# Designing an antibody against a bacterial Ig-like protein

A tyrosine flanked by prolines sits in a loop of our target, an Ig-like domain-containing protein from Gammaproteobacteria. All structures and binding effects here are predicted by a model, not measured in a laboratory.

Target sequence: MNNHATRYGLWVLALSALSQPAQASTWQICRMDVRITEVVKRPYPQLQAQILKITPASATVECPEVGTTLTFTPETTDYQAPLPRRQWPGKGQSVRVDYRYLDGICKGDGNDYACRIKHYPLVDR

Starting antibody Fv: VH: EVKLEESGGGLVQPGGSMKLSCVASGFTLGDYNANWVRQSPEKGLDWVAEIDDDDDDVVTHYAESVKGRFTISRDDSKNSVYLQMNNLRPEDTGIYYCTPLLPPLDYWGQGTLVTVSA VL: DVVMTQTPLSLPVSLGDQASISCRSSQSALDSDGDNYLHWFLQKPGQSPKLLIYKASNRLSGVPERFSGSGSGTDFTLKISRVEAEDLGVYFCSQSHGNSVTFGGGTKLEIK

Modelled complex:
């Protein structure tokens, strides 16, 4: 209901490509410095941010490109829960996100398929 | 230990009023948007209302079926959310749950029963 | 509003069987962030709903591996590879992508 218009602000290039090997078994980590450009409050709260700097955990980790827009729900540092709303950064603030993903095989209705688990913990700089 | 406890339900006649309360413990409810969701055998789970977590400029949202009749509010000093229900109808009958409704958070109370019957 | 259609309404099984529950959304649950905002809950008798799967395929911590979710856009499936007695109850899907949160009508998983 609210934030419907901000949800339509779809200028974000999502990581939709499945170029990753389906058999990756370790977390891939991209440390990203981002600037918050929009705060979406409902129905599912999200941040939009411009990526300012990326440091992959290793040379083989695929990360988003600097300058692209990221849409995410910020999480606690241990990525077990959404970050409490009063701890969310505001528009214009710069923060660090340890974007982490794990590619694997998920089981569907009669078929396995490639899938990605993603987390966006905010971390101290 | 996280808990949500709804209260204030009971039997009420059509056209009547009732106020529900929800008290959180083990976490700060004001850190999240808060929602009322109701459940009945006929309609299943049915979202009712939402109040955002902004202390200065509170925004509320309502299901079309309850607009103008229900008012959600909160009191962060009491870690509580409320639902004032006016001009109640038989179709408002159900168990009312309080929840942030924000997966992967899985915080729900046990619900409070509202019965609207002549 | 977004209408969520679940099938079947009732799913009788024997313990150890595989179970499959379908949820279809009248509007896409796929967001621009690449995630599907479609979630699965289990409600056991006398209890509040409990989250099992969020964003289509992510198991909540503590949910057994026999539960898996799949699908994208408008068609989603919850699968239980080997039904156990503790899995019995009513399963609901929910979407949180549209203007409001809406729920499916439920699927009762019960013993034959």

Binder residues carry HC (heavy chain) or LC (light chain) and are numbered sequentially along each chain; unprefixed residues are the target's. The tyrosine, Y44, initially lies against HC L102, LC Y37 and LC K55, while binder carboxylates pair with K41, R42, R85, R86 and K118. Each variant builds on the best design so far, and only improvements carry forward.

## HC P103I and LC Y37L

Is the binder worse after these mutations? Yes, it is predicted to bind worse. In CDR-H3, the HC P103 backbone hydrogen-bonds to Y44; in CDR-L1, LC Y37 rests against Y44 and hydrogen-bonds to Q46. Leucine cannot make that side-chain bond, but the variant has no reliable pose to confirm a cause.

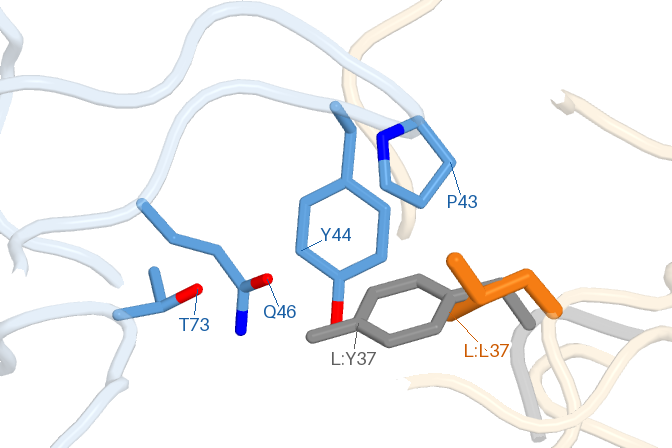
LC Y37L near Y44 and Q46, with the old side chain gray, the new orange and target residues blue. Each close-up shows one of several predicted models, with close polar atoms joined by dashes; the text counts only contacts that most of the models share.

## LC S57F/V101H

After this pair, how well does the antibody bind? Far better, the prediction says, so both stay. In CDR-L2, a serine that grazes C106 and Y113 becomes a phenylalanine lying against C106, C115 and R116, and the pose shifts. LC H101 makes no lasting contact, so burial of the new phenyl ring is the likelier explanation, though unproven.

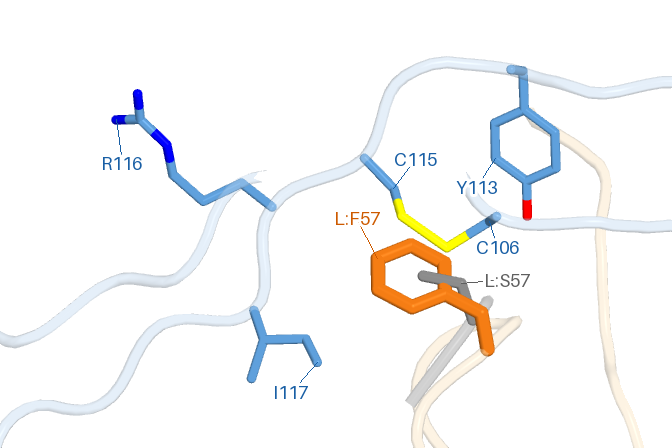
LC S57F beside C106, C115 and R116.

## HC D52G and LC N99D

Would a colleague be justified in expecting poorer binding here? Yes, predicted binding falls sharply. Both original residues hold R42, HC D52 by a salt bridge and LC N99 by a hydrogen bond. The variant cannot be placed confidently, suggesting that the added acid does not replace the lost one.

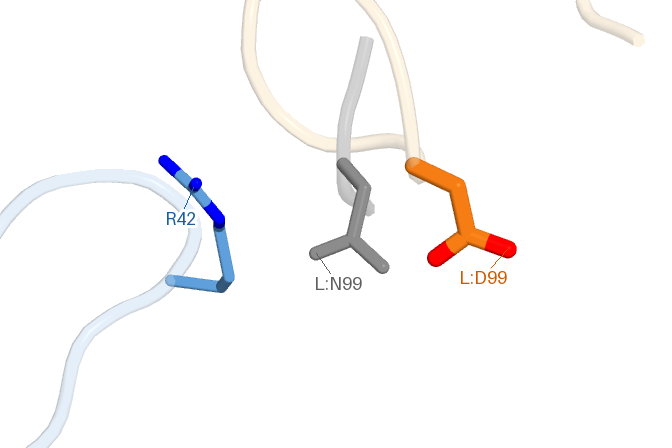
LC N99D near R42, overlaid on the earlier pose.

## HC Y32P and LC F57L/R59Q

What verdict would you give this combination? Strongly unfavourable; modelled binding drops and the pose is uncertain. The mutations remove the HC Y32 ring from P84 and the LC F57 ring from the cysteine patch, and either loss could matter. LC R59 has no stable contact to lose.

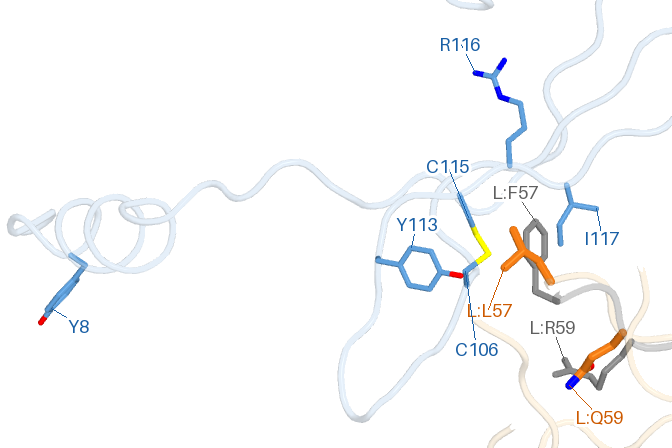
LC F57L/R59Q with C106, C115 and R116.

## HC Y32N/P103K

Does this variant bind worse than the best design so far? Yes, much worse in the model, with no dependable pose. HC Y32 normally meets P84, and HC P103 meets Y44. Polar replacements may suit these ring surfaces poorly, but their effects cannot be separated.

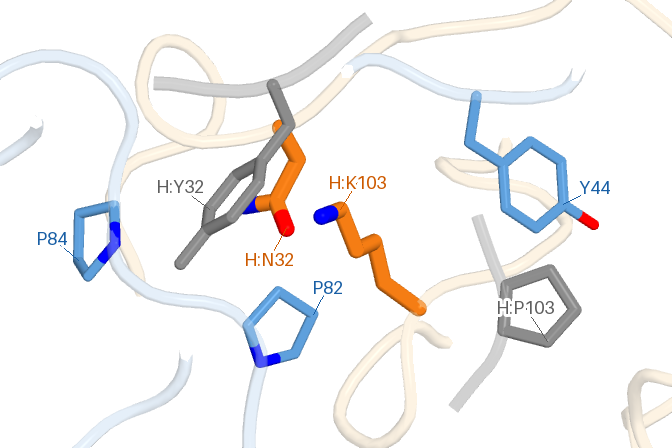
HC Y32N/P103K near Y44, P82 and P84, overlaid on the earlier pose.

## HC G30K and LC F57S/S96M

How well does the antibody bind with these changes? Less well, by prediction. Serine at LC 57 only brushes C106, giving up the ring's broader packing, a plausible cause. LC M96 still meets Y44, although HC P103 and LC H39 lose hold of it. Neither residue at HC 30 engages the target steadily.

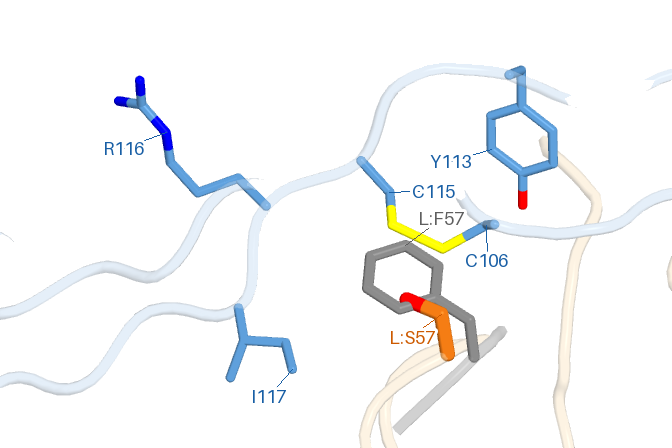
LC F57S beside C106, C115 and R116.

## HC Y107S and LC S61G

A colleague suspects this pair weakens binding; do you agree? The model does, showing a large loss. Neither original residue touches the target consistently, and the variant has no trustworthy pose. The contacts do not explain this result.

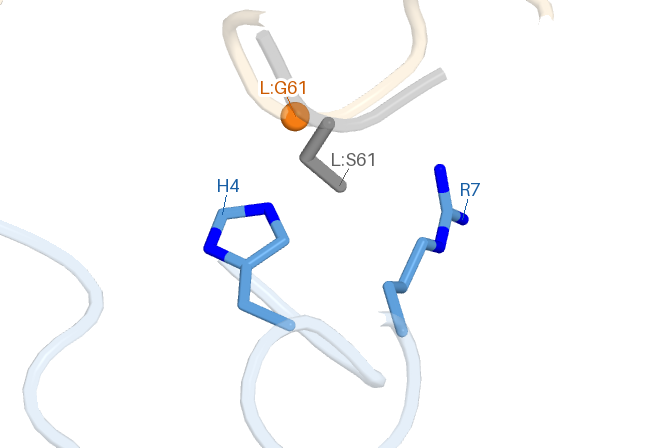
LC S61G with H4 and R7, overlaid on the earlier pose.

## LC D35K/Y37L/F57V

How would you judge these mutations? Very unfavourable; computed binding falls and no clear pose emerges. LC D35 pairs with K118, so lysine there may bring repulsion. The variant also gives up the LC Y37 ring against P43 and Y44 and the LC F57 ring against the cysteines.

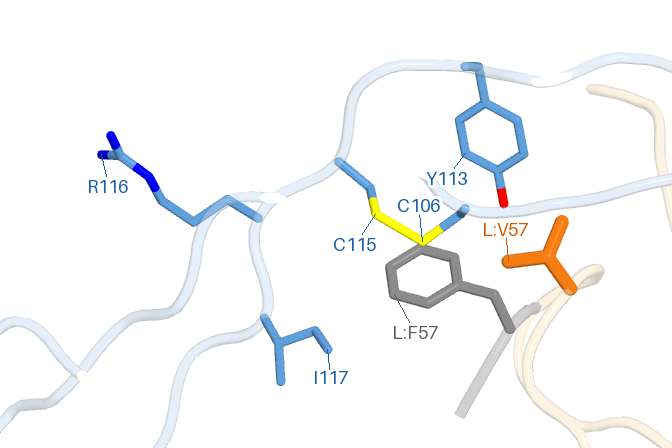
LC F57V beside C106, C115 and R116.

## HC D31A/D52E

Is this a poorer binder than the best design so far? Yes, far poorer in prediction, with an unresolved pose. HC D31 lies against P84 and bonds to the backbone of R85 and R86, while HC D52 pairs with R42. Alanine loses a polar group and glutamate lengthens an acid; either might spoil the fit.

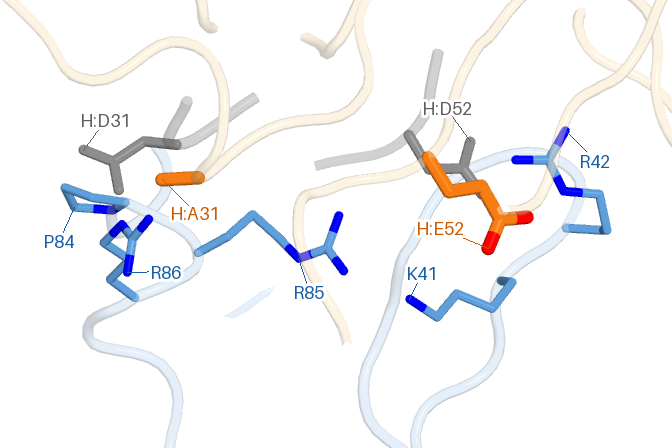
HC D31A/D52E with R42, P84, R85 and R86.

## LC S96G/H97W

How does binding fare after these CDR-L3 mutations? It is predicted to improve, and both are kept. Tryptophan at LC 97 reaches Y44, P45 and T73, where histidine makes no regular contact. That added surface may outweigh the hydrogen bond and packing with Y44 that LC S96G surrenders.

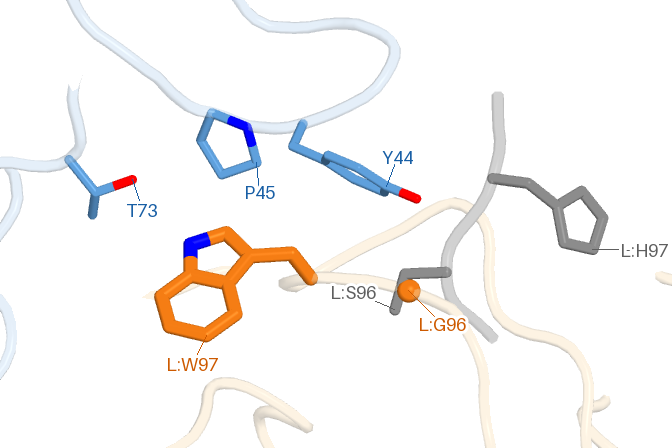
LC S96G/H97W near Y44, P45 and T73, with the old binder overlaid on the new pose.

## HC D54Y/P103K

Is a colleague's forecast of weaker binding borne out? Yes, modelled binding declines. Tyrosine at HC 54 touches V39, K41, R85 and W88 but forfeits the salt bridge to K41, perhaps a poor trade on this basic surface. HC 103 only skims P82 before and after, though losing proline could alter the loop.

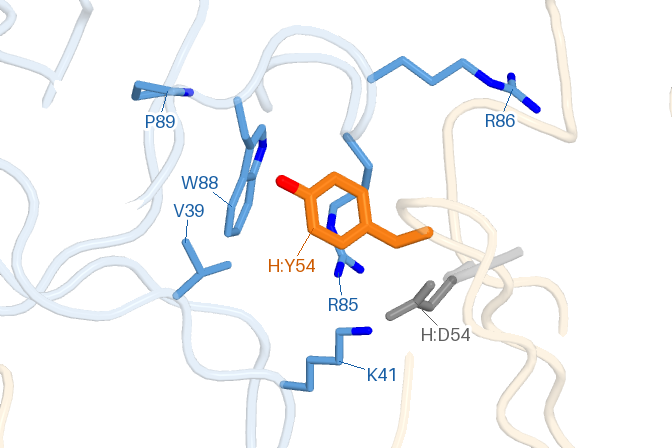
HC D54Y among V39, K41, R85 and W88.

## HC D31E and LC N58F

What is your verdict on this pair? Unfavourable; predicted binding drops steeply, leaving no convincing pose. HC D31 fits against P84 and the R85 backbone while pairing with R86, and glutamate may be too long for that. Alternatively, phenylalanine may crowd LC 58, where asparagine just reaches I117.

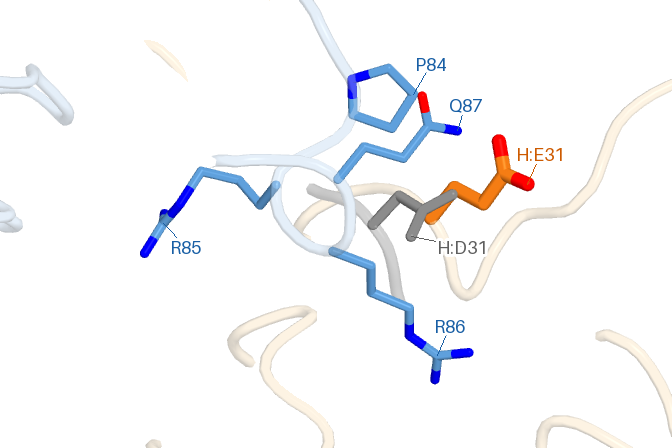
HC D31E beside P84, R85 and R86.

## LC G34S/D35E

Does the antibody bind worse with these mutations? No, about the same in the model, so they are not adopted. Glutamate preserves the K118 salt bridge and adds packing, while LC 34 still only grazes that lysine. This salt bridge seems tolerant of a longer acid.

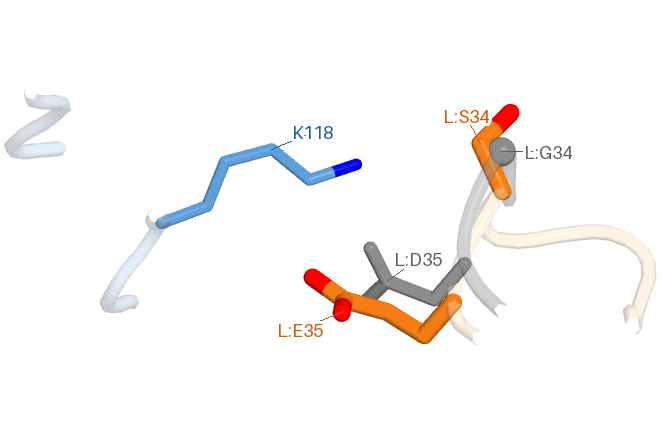
LC G34S/D35E beside K118.

## HC P104G and LC W97H/G98K

How well does this variant bind? Better, according to the prediction, and all its mutations carry forward. Restoring histidine sacrifices the tryptophan's packing, and HC G104 loosens contact with P82. However, the pose shifts: the LC K98 backbone bonds to R42, HC N33 meets P45, and HC P103 regains Y44. The benefit may lie in this overall reseating.

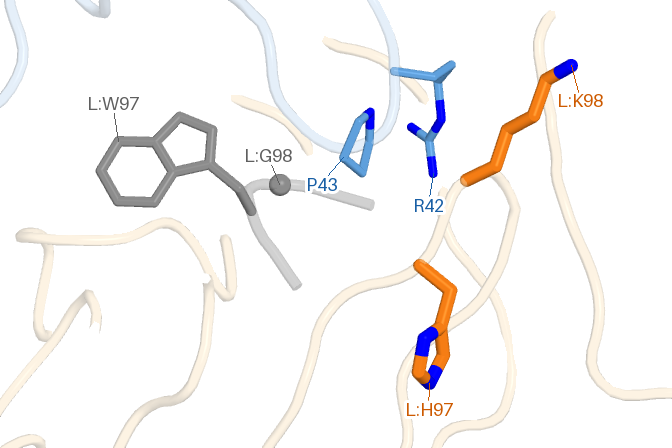
LC W97H/G98K near R42 and P43, with the old binder overlaid on the new pose.

## LC D31L/F57Y

Would you side with a colleague who expects weaker binding? The model does not: it predicts stronger binding, and both mutations stay. Leucine at LC 31 settles against P43 and Y44, where aspartate only brushes P43 and Q46. Tyrosine at LC 57 retains contact with C106, C115 and I117. The new nonpolar packing plausibly helps, although neither mutation is tested alone.

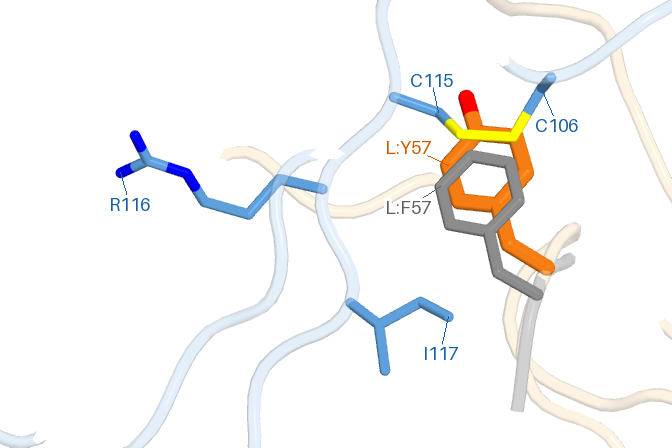
LC F57Y beside C106, C115 and I117.

## HC D52Y and LC N58I

What verdict do these mutations earn? Strongly unfavourable; computed binding goes down. HC Y52 touches R42 but loses the aspartate's salt bridge and its contact with K41. Isoleucine at LC 58 turns a glancing touch on I117 into packing, apparently too little compensation, as contacts elsewhere with R85, Y44 and K118 also slip.

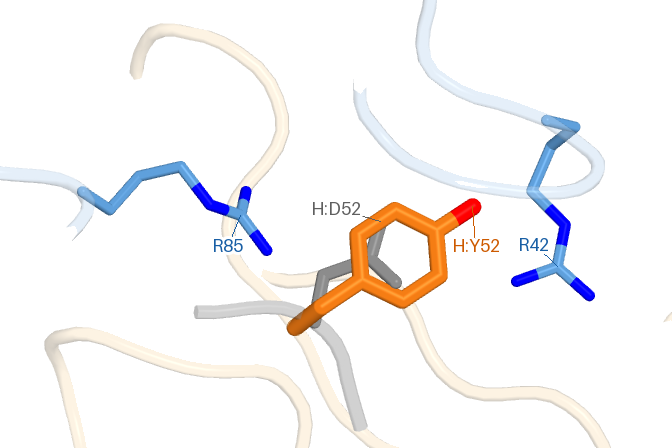
HC D52Y near R42 and R85, with the old binder overlaid on the new pose.

## What this target wants

The best design overall carries HC P104G and LC D31L/S57Y/S96G/G98K/V101H, and is predicted to bind far better than the start.

Final sequence: VH: EVKLEESGGGLVQPGGSMKLSCVASGFTLGDYNANWVRQSPEKGLDWVAEIDDDDDDVVTHYAESVKGRFTISRDDSKNSVYLQMNNLRPEDTGIYYCTPLLPGLDYWGQGTLVTVSA VL: DVVMTQTPLSLPVSLGDQASISCRSSQSALLSDGDNYLHWFLQKPGQSPKLLIYKAYNRLSGVPERFSGSGSGTDFTLKISRVEAEDLGVYFCSQGHKNSHTFGGGTKLEIK

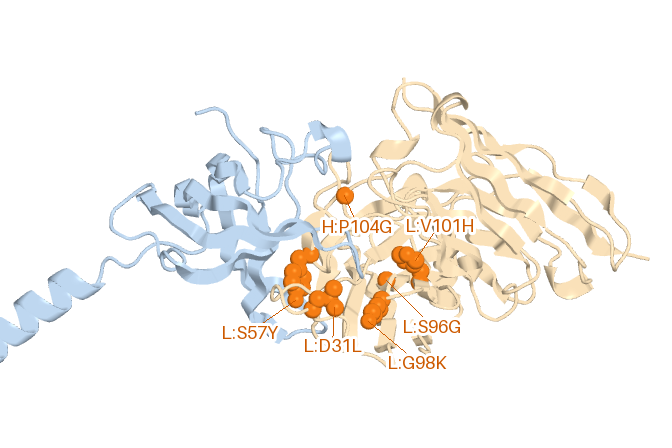
The final complex, target pale blue and binder pale orange, with side chains that differ from the start as orange spheres.

The predictions favour acids facing the target's basic residues: HC D31 at R86, HC E50 and HC D52 at R42, HC D53 at K41, HC D55 at R85, and either aspartate or glutamate at LC 35 facing K118. Around Y44, they favour packing from HC P103, LC L31 and LC Y37, with hydrogen bonds from LC H39 and the LC G96 backbone. They also favour aromatic rings at LC 57, against C106 and C115, and at HC 32, against P84.

Because mutations always come in groups, these preferences are inferences. The predictions argue against removing those rings, reversing the charge at LC 35, or replacing the aspartates at HC 31 and HC 52, even with glutamate. Be wary, too, of trading a CDR-H2 salt bridge for a bulkier side chain.